Q: The target is a peptidase A2 domain-containing protein, or possibly one domain of it.

Target sequence: MEIEFDFREEQSRIFGQILRPVAEVTFINNEKEVLEYPYVDSGADISLIPKSVGNFLGFEIGKADEITEIKGIGERGVPIIIKKAKIRIGEKLFETRIAWALIEEVPLLLGRTDVFNLFDICFEKNKKTIFSE

Starting minibinder: DITAMASYFARLEDDDGDDFYLLIDLELDEDGDLTTTVYVYRRKEFEKVGTSDDLDDLIDQFKAKGFKNPEAIDFLKEAFEESLEEFLEELQ

Folding the sequences together gives this model.
């Protein structure tokens, strides 16, 4: 099975309009679903969602949850809690570990953990992301 | 039925010099009822230290749990006030 997603046109502060690889991803926790368009990021260890997306999915902070910080280019780490959820890409539905950020100002990312082993992922020039099994 | 939300996160130190994280969730429902929940994370454990619709009550709950840090209280006030300004703009 093969699924294609057009790159999304976005504004870059430095470079003007740029095309970025995104995928249609449904995040699912219990009976709650949200459709998002994360960047397909082979350099991200784990998928990342902002605080509000986890709130809509019904993620809750429990006493046993632990904060981990994901470091990027900036000086501050992004505080996250790891949650399990299901995601759907095309017709494929599977369980995945997700970094739920405790702040809102983070990119929405589809990362490697629990995802990249299930697909061959191809960027067709600056136009399409192609997922195939 | 949540119509608006905001979340704020701060990294602080407690009196013993240990890392002390403060998380503040604010939610506004369709009826205009505000709920603010404050979590503290330290020593690898979350604790819900207060929930209220009123800032003074929330500060009282926070202090009753032993959190007297002026920087943390100021952060709580700023988060609450900033969220109200944002929520009012959305209600126009």
């Amino acid at each position: 099975m093969e699924i294609e997603f057009d790159f999304r046109e976005e504004q870059s502060r430095i470079f003007g309009q740029i095309l970025r690889p995104v995928a249609e991803v449904t995040f699912i926790n219990n009976e709650k679903e949200v459709l998002e368009y994360p960047y397909v990021d082979s350099g991200a260890d784990i998928s990342l969602i902002p605080k509000s997306v986890g709130n809509f999915l019904g993620f809750e902070i429990g006493k046993a949850d632990e904060i981990t910080e994901i470091k990027g280019i900036g000086e501050r780490g992004v505080p996250i809690i790891i949650k399990k959820a299901k995601i759907r890409i095309g017709e494929k539905l599977f369980e995945t570990r997700i970094a739920w950020a405790l702040i809102e100002e983070v990119p929405l990312l589809l990362g490697r953990t629990d995802v990249f082993n299930l697909f061959d992922i191809c960027f067709e020039k600056n136009k399409k992301t192609i997922f195939s099994e | 039925d949540i119509t608006a939300m905001a979340s704020y996160f701060a990294r602080l130190e407690d009196d013993d010099g240990d890392d002390f994280y403060l998380l503040i969730d604010l939610e506004l429902d369709e009826d205009g009822d505000l709920t603010t929940t404050v979590y503290v994370y330290r020593r690898k454990e979350f604790e819900k230290v207060g929930t209220s619709d009123d800032l003074d009550d929330l500060i009282d709950q926070f202090k009753a749990k032993g959190f007297k840090n002026p920087e943390a209280i100021d952060f709580l006030k700023e988060a609450f006030e900033e969220s109200l300004e944002e929520f009012l703009e959305e209600l126009q």

A: Every structure and binding outcome here comes from prediction, with nothing measured.

Q: What does M5L+F46I do to the binder?

A: Computed binding goes far down. In the starting design, M5 on strand 1 rests against the target's helical S52 and N55, while F46 on strand 4 covers the target's I61, D65, I67 and I81. Isoleucine may be too small for that largely hydrophobic patch, but the mutant has no reliable placement to confirm this. The start remains the working design.

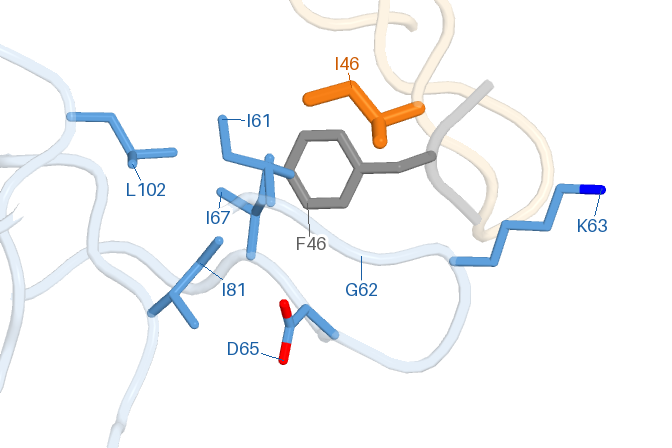
F46I near target I61, D65, I67 and I81, with the old side chain gray, the new one orange and target residues blue. Here and below, any dashes link polar atoms that lie close in one sampled model; the text counts only contacts that most of the models share.

Q: And S7I+R11Y, both on strand 1?

A: That mutant ranks far worse, and its position on the target is uncertain. S7 lies against target K51, where a branched isoleucine could be crowded. R11 forms a salt bridge with target E69, which neutral tyrosine cannot do. Either replacement could be responsible.

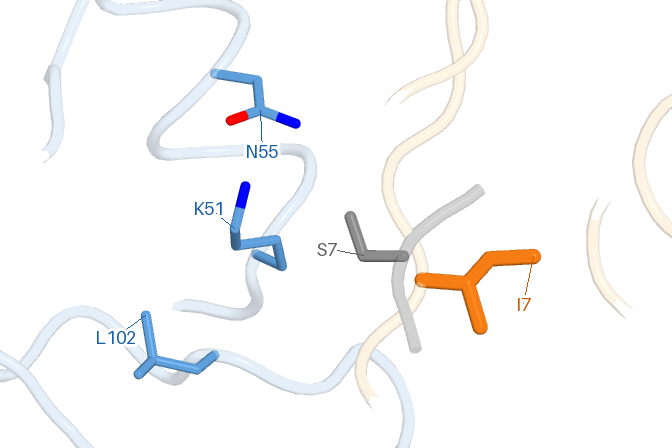
S7I overlaid on the earlier pose, near target K51, N55 and L102.

Q: How does D25Q+E45D fare?

A: It is a much poorer predicted binder, with no dependable pose. Both original acids pair with target lysines: D25 on strand 2 with K51, and E45 on strand 4 with K63. Glutamine removes one charge and aspartate shortens the reach of the other, so both pairings may suffer.

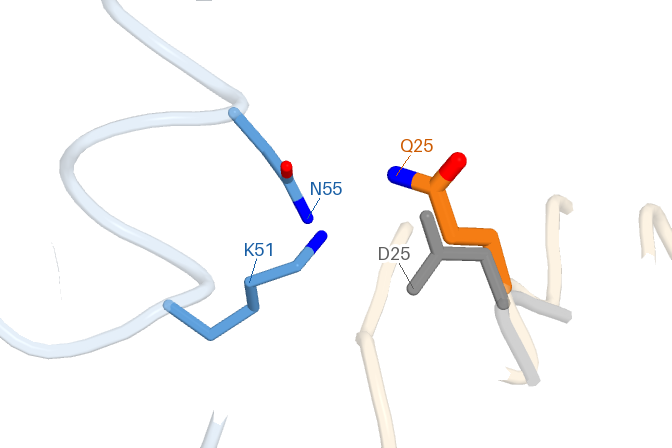
D25Q overlaid on the earlier pose, beside target K51 and N55.

Q: What about L23V+F46I?

A: The pair is predicted to bind more weakly. On strand 2, L23 touches target K51, I61 and L102, whereas valine reaches only L102. I46 keeps just I61 from the patch that phenylalanine covered. The binder's F9 also loses target I67, and its Y41 loses a hydrogen bond to that residue's backbone. Shrinking both side chains seems to loosen the hydrophobic center.

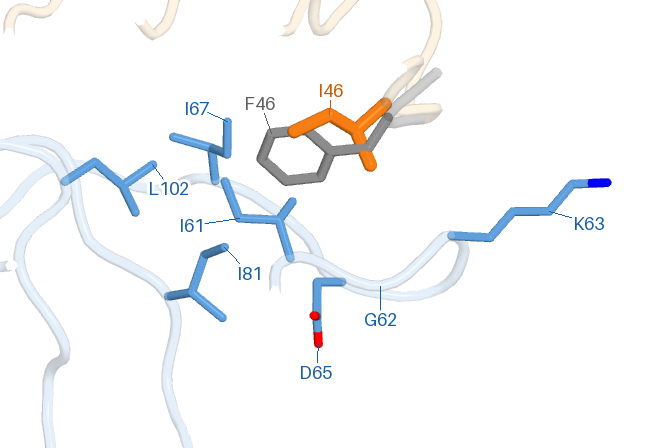
F46I among target I61, D65, I67 and I81.

Q: What happens with D25I+E45F?

A: Computed binding goes down. I25 only grazes target K51, and F45 lies along target K63 with no charge to offer, so both salt bridges disappear. The binder's F46 gains a backbone hydrogen bond with target K63 and contact with L102, while its Y41 loses the bond to target I67. The added packing apparently does not cover these losses.

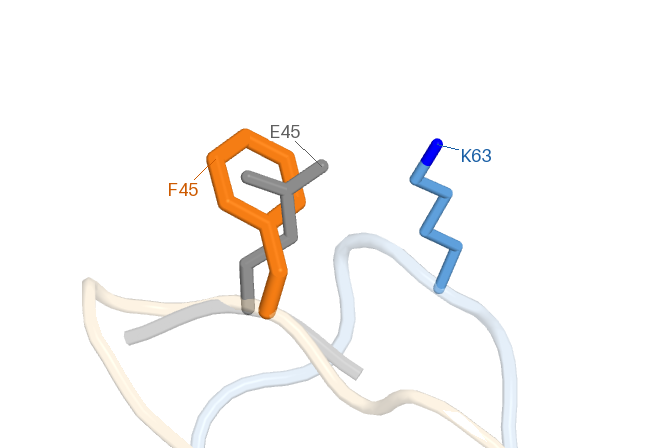
E45F beside target K63.

Q: And Y21T+D25N on strand 2?

A: They are predicted to destabilize the complex severely, leaving no trustworthy arrangement. Y21 sets its ring against target I67, which threonine may be too short to reach. Asparagine resembles D25 in shape but lacks the charge that attracts target K51.

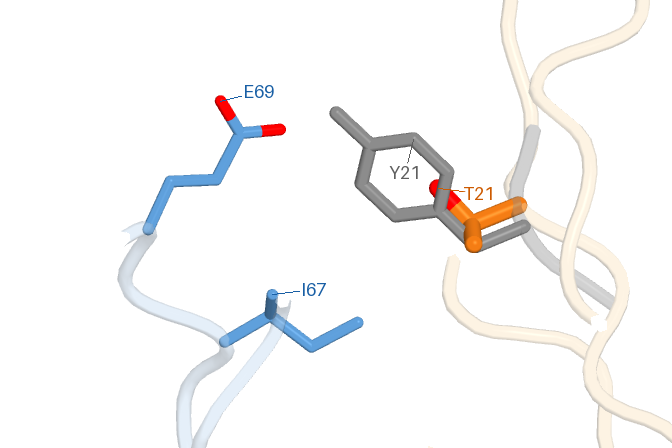
Y21T near target I67 and E69.

Q: How does L23V+S83A turn out?

A: It ranks better and becomes the working design. V23 touches target I61, giving up K51 and L102, and the binder's S7 gains a hydrogen bond to target K51. Binder M5 loses target S52, and binder F9 loses target I67.

Position 83, in the binder's second helix, has no lasting target contact with either side chain. Alanine favors helices and might steady the fold, but the contacts do not explain the gain or assign it to either replacement. This result does suggest that F46I was the liability in its earlier pairing with L23V.

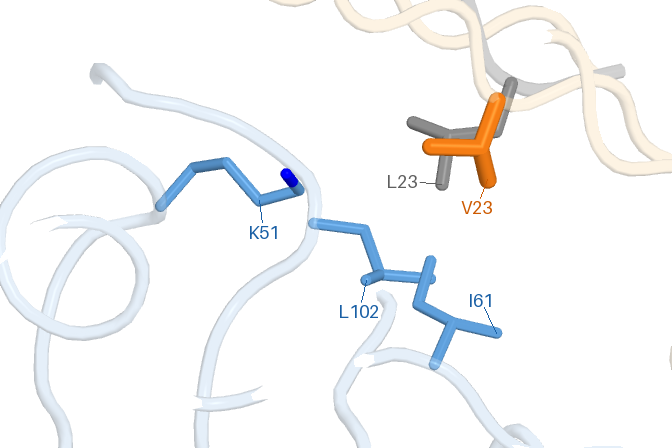
L23V near target K51, I61 and L102.

Q: What does M5F+S7A do on that background?

A: The mutant is predicted to bind more tightly, so it takes over as the working design. Methionine was touching only target N55, whereas F5 spreads across K51, S52, N55 and E104. A7 gives up serine's hydrogen bond to target K51 but stays against it and adds I103.

Nearby, binder F9 trades target I103 for I67, V23 shifts from target I61 to L102, and Y21 loses a hydrogen bond to target E69. A broad ring beside a small neighbor may fit this surface well, though their contributions cannot be separated.

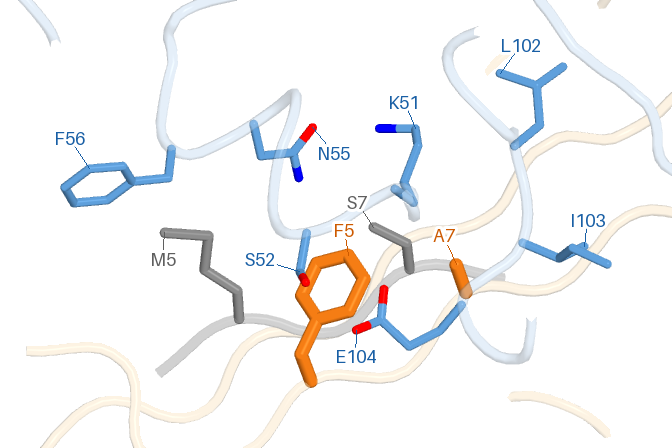
M5F and S7A near target K51, S52, N55, I103 and E104.

Q: What about A7R+Y41W?

A: Computed binding drops steeply, and the binder cannot be placed with confidence. A7 sits against target K51 and I103, so arginine would bring bulk and positive charge next to a lysine. On strand 3, Y41 contacts target E66 and I67, where tryptophan's larger ring may not fit.

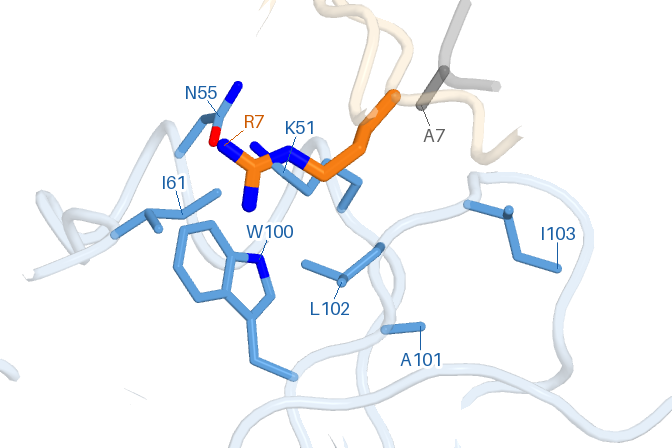
A7R overlaid on the earlier pose, near target K51, L102 and I103.

Q: And F5Y+V23L?

A: This one ranks far worse than the working design. Tyrosine adds only a hydroxyl, yet Y5 retains just target S52, losing K51, N55 and E104. That polar tip may keep the ring from settling. L23 touches target L102 as valine did, gaining no new partner for its extra size.

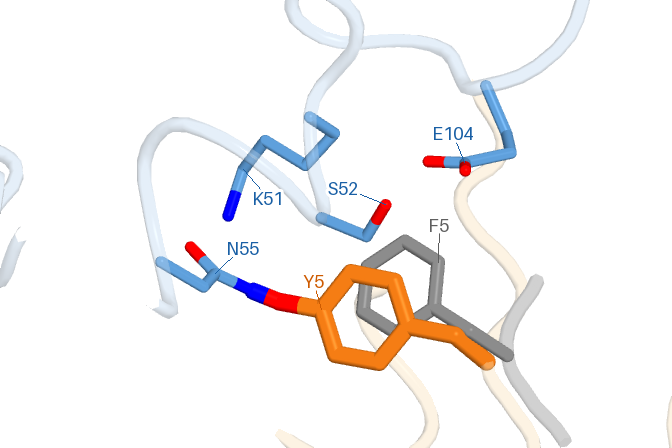
F5Y near target K51, S52, N55 and E104.

Q: How does F5M+D25Q compare?

A: It is predicted to bind much more weakly. M5 holds target K51 and S52 but misses N55 and E104. Q25 hydrogen-bonds to target K51 and N55, without aspartate's salt bridge. Binder F9 also loses target L102, and binder E27 loses its hydrogen bond to target N55. Reduced coverage and the missing charge could both matter.

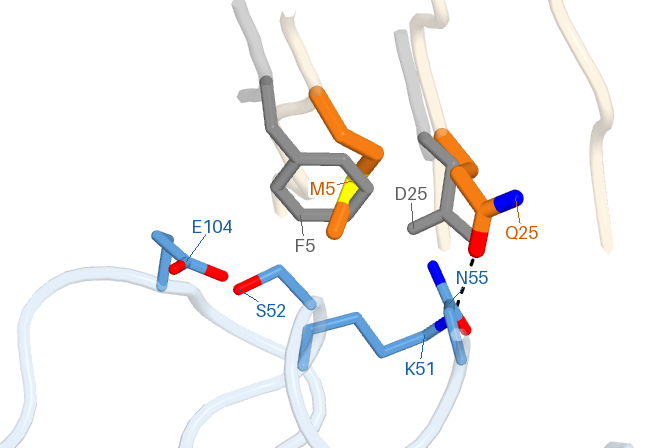
F5M and D25Q beside target K51, S52, N55 and E104.

Q: What comes of Y21F+D25Y?

A: A far poorer predicted binder results, with no credible pose. F21 keeps a ring that could still meet target I67. Y25 is the more drastic replacement chemically, putting a large neutral group where a small acid paired with target K51 and hydrogen-bonded to N55. That makes it the likelier cause, though this is an inference.

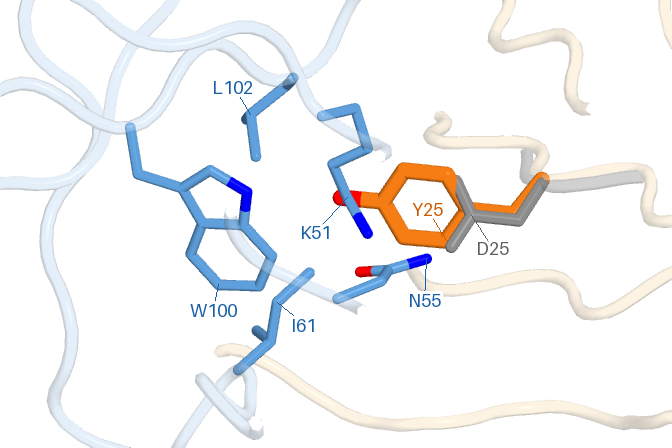
D25Y overlaid on the earlier pose, near target K51 and N55.

Q: And Y21Q+V23I?

A: The mutant ranks much worse, and how it would dock is unresolved. Glutamine offers a polar amide to the hydrophobic target I67 in place of a ring. Isoleucine adds a carbon where V23 already meets target L102, which might disturb the fit.

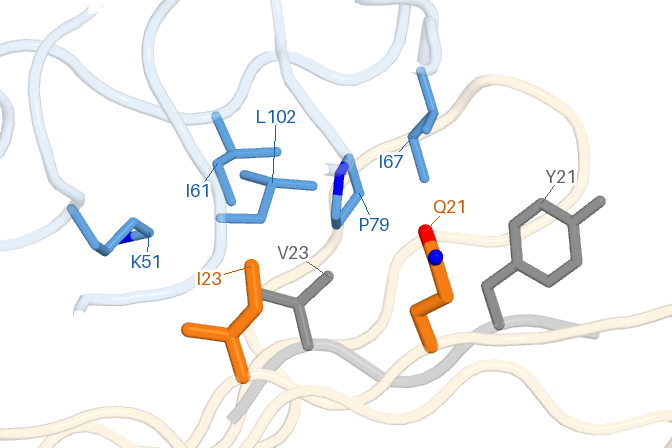
Y21Q and V23I overlaid on the earlier pose, near target I61, I67 and L102.

Q: What is the outcome for R11N+Y21I?

A: Computed binding falls sharply, again without a reliable pose. Short, neutral asparagine cannot reproduce R11's salt bridge to target E69. Isoleucine keeps position 21 hydrophobic, but lacks the flat face that tyrosine presents to target I67.

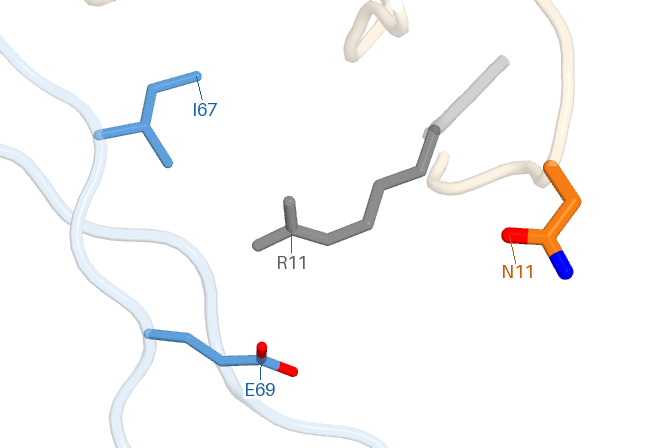
R11N overlaid on the earlier pose, near target I67 and E69.

Q: How about F9Y+Y21L?

A: Together they are predicted to destabilize the complex greatly. F9 on strand 1 nestles among target I67, P79 and L102. Y9 keeps P79 and picks up I103 but loses the other two, perhaps because a hydroxyl is unwelcome among these nonpolar groups. L21 still touches target I67, so the visible change is mainly at position 9.

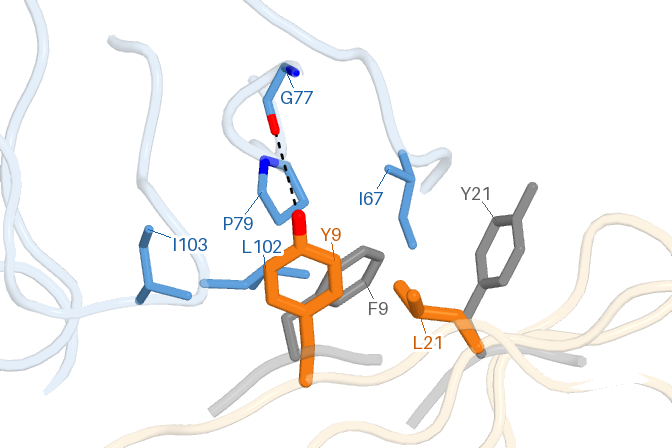
F9Y and Y21L near target I67, P79, L102 and I103.

Q: What does F5Y+R11Y give?

A: It gives a poorer predicted binder. Y11 lies against target E69 and R76 and hydrogen-bonds to E69 and the backbone of G77, but the salt bridge is gone. Y5 again keeps only target S52, and binder D25 fits less closely against target K51. Position 11 gains partners without the mutant gaining overall, possibly because of the losses around Y5.

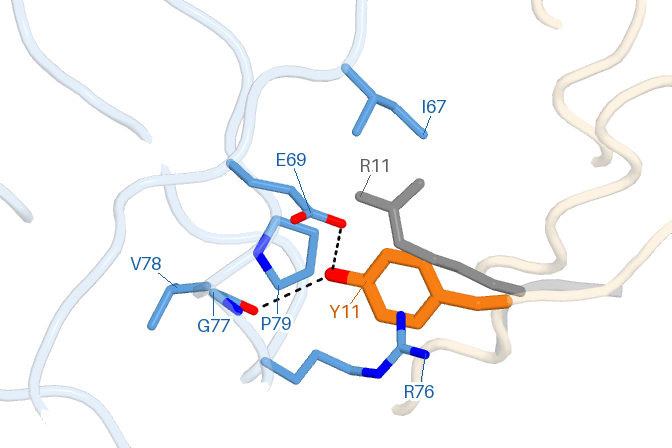
R11Y near target E69, R76 and G77.

Q: And V23L+E45Q?

A: The mutant ranks worse. L23 still meets target L102 and Q45 still lies against target K63, while binder D25 loses some close contact with target K51. Extra bulk at 23 or the lost negative charge near the target lysine could matter, but such similar contacts explain little.

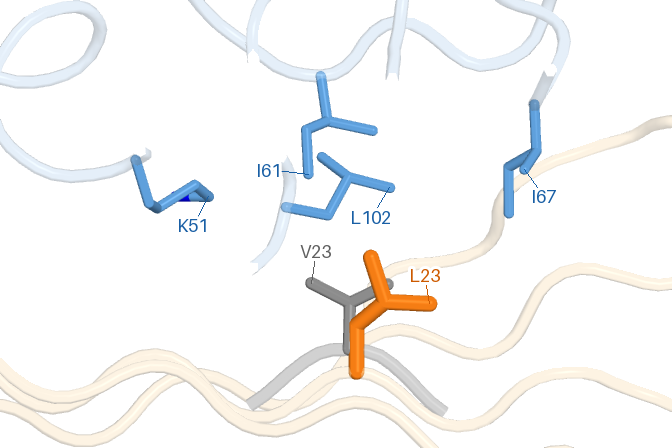
V23L near target K51, I61 and L102.

Q: What happens with F9M+V23I?

A: Binding is predicted to be far weaker, and the binder's placement is unclear. Flexible methionine may fill the space among target I67, P79 and L102 less well than a rigid ring. I23 adds bulk beside the same L102, so both replacements could disturb one patch.

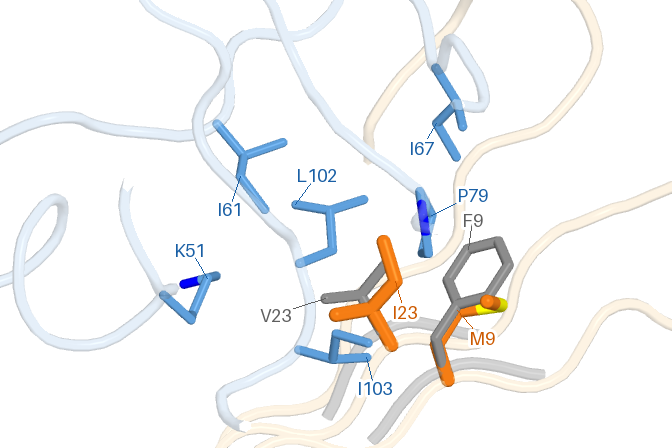
F9M and V23I overlaid on the earlier pose, near target I67, P79 and L102.

Q: Which design is best overall?

A: The working design carrying M5F+S7A+L23V+S83A, which ranks far better than the start and has a confidently predicted interface.

Final sequence: DITAFAAYFARLEDDDGDDFYLVIDLELDEDGDLTTTVYVYRRKEFEKVGTSDDLDDLIDQFKAKGFKNPEAIDFLKEAFEEALEEFLEELQ

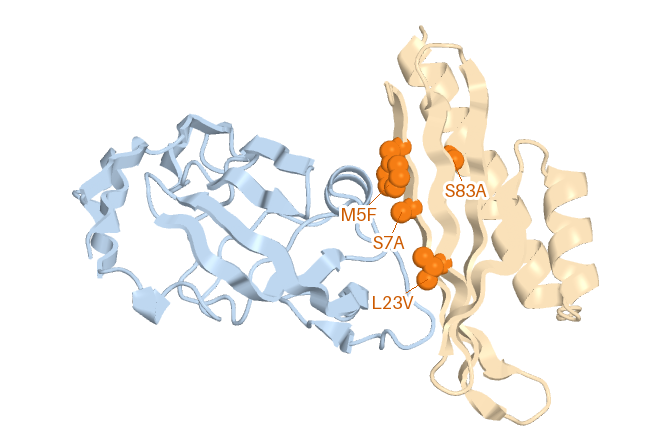
The whole final complex, with the target pale blue, the binder pale orange and side chains that differ from the start as orange spheres.

Q: What does this target want from a binder?

A: The predictions favor a sheet that presents aromatic rings to the target's hydrophobic surface. Binder F9 meets target I67, P79 and L102, and binder F46 covers target I61, I67 and I81 while hydrogen-bonding to K63 through the backbone. The binder's Y21 and Y41 also meet target I67, and its Y39 meets target I61. By the target's helix, the favored combination is phenylalanine at binder position 5 with small side chains, alanine and valine, at 7 and 23.

Complementary charges border this center: binder D25 pairs with target K51 and binder R11 with target E69, while binder E45 lies against target K63. The binder's D25 and E27 also hydrogen-bond to target N55.

The predictions disfavor mutants that add a hydroxyl to F5 or F9, shrink F46, put bulky groups at 7, enlarge V23, replace Y21, or remove the charge at 11, 25 or 45. Because every replacement came with a partner, these preferences are firmer for the combinations than for any single position.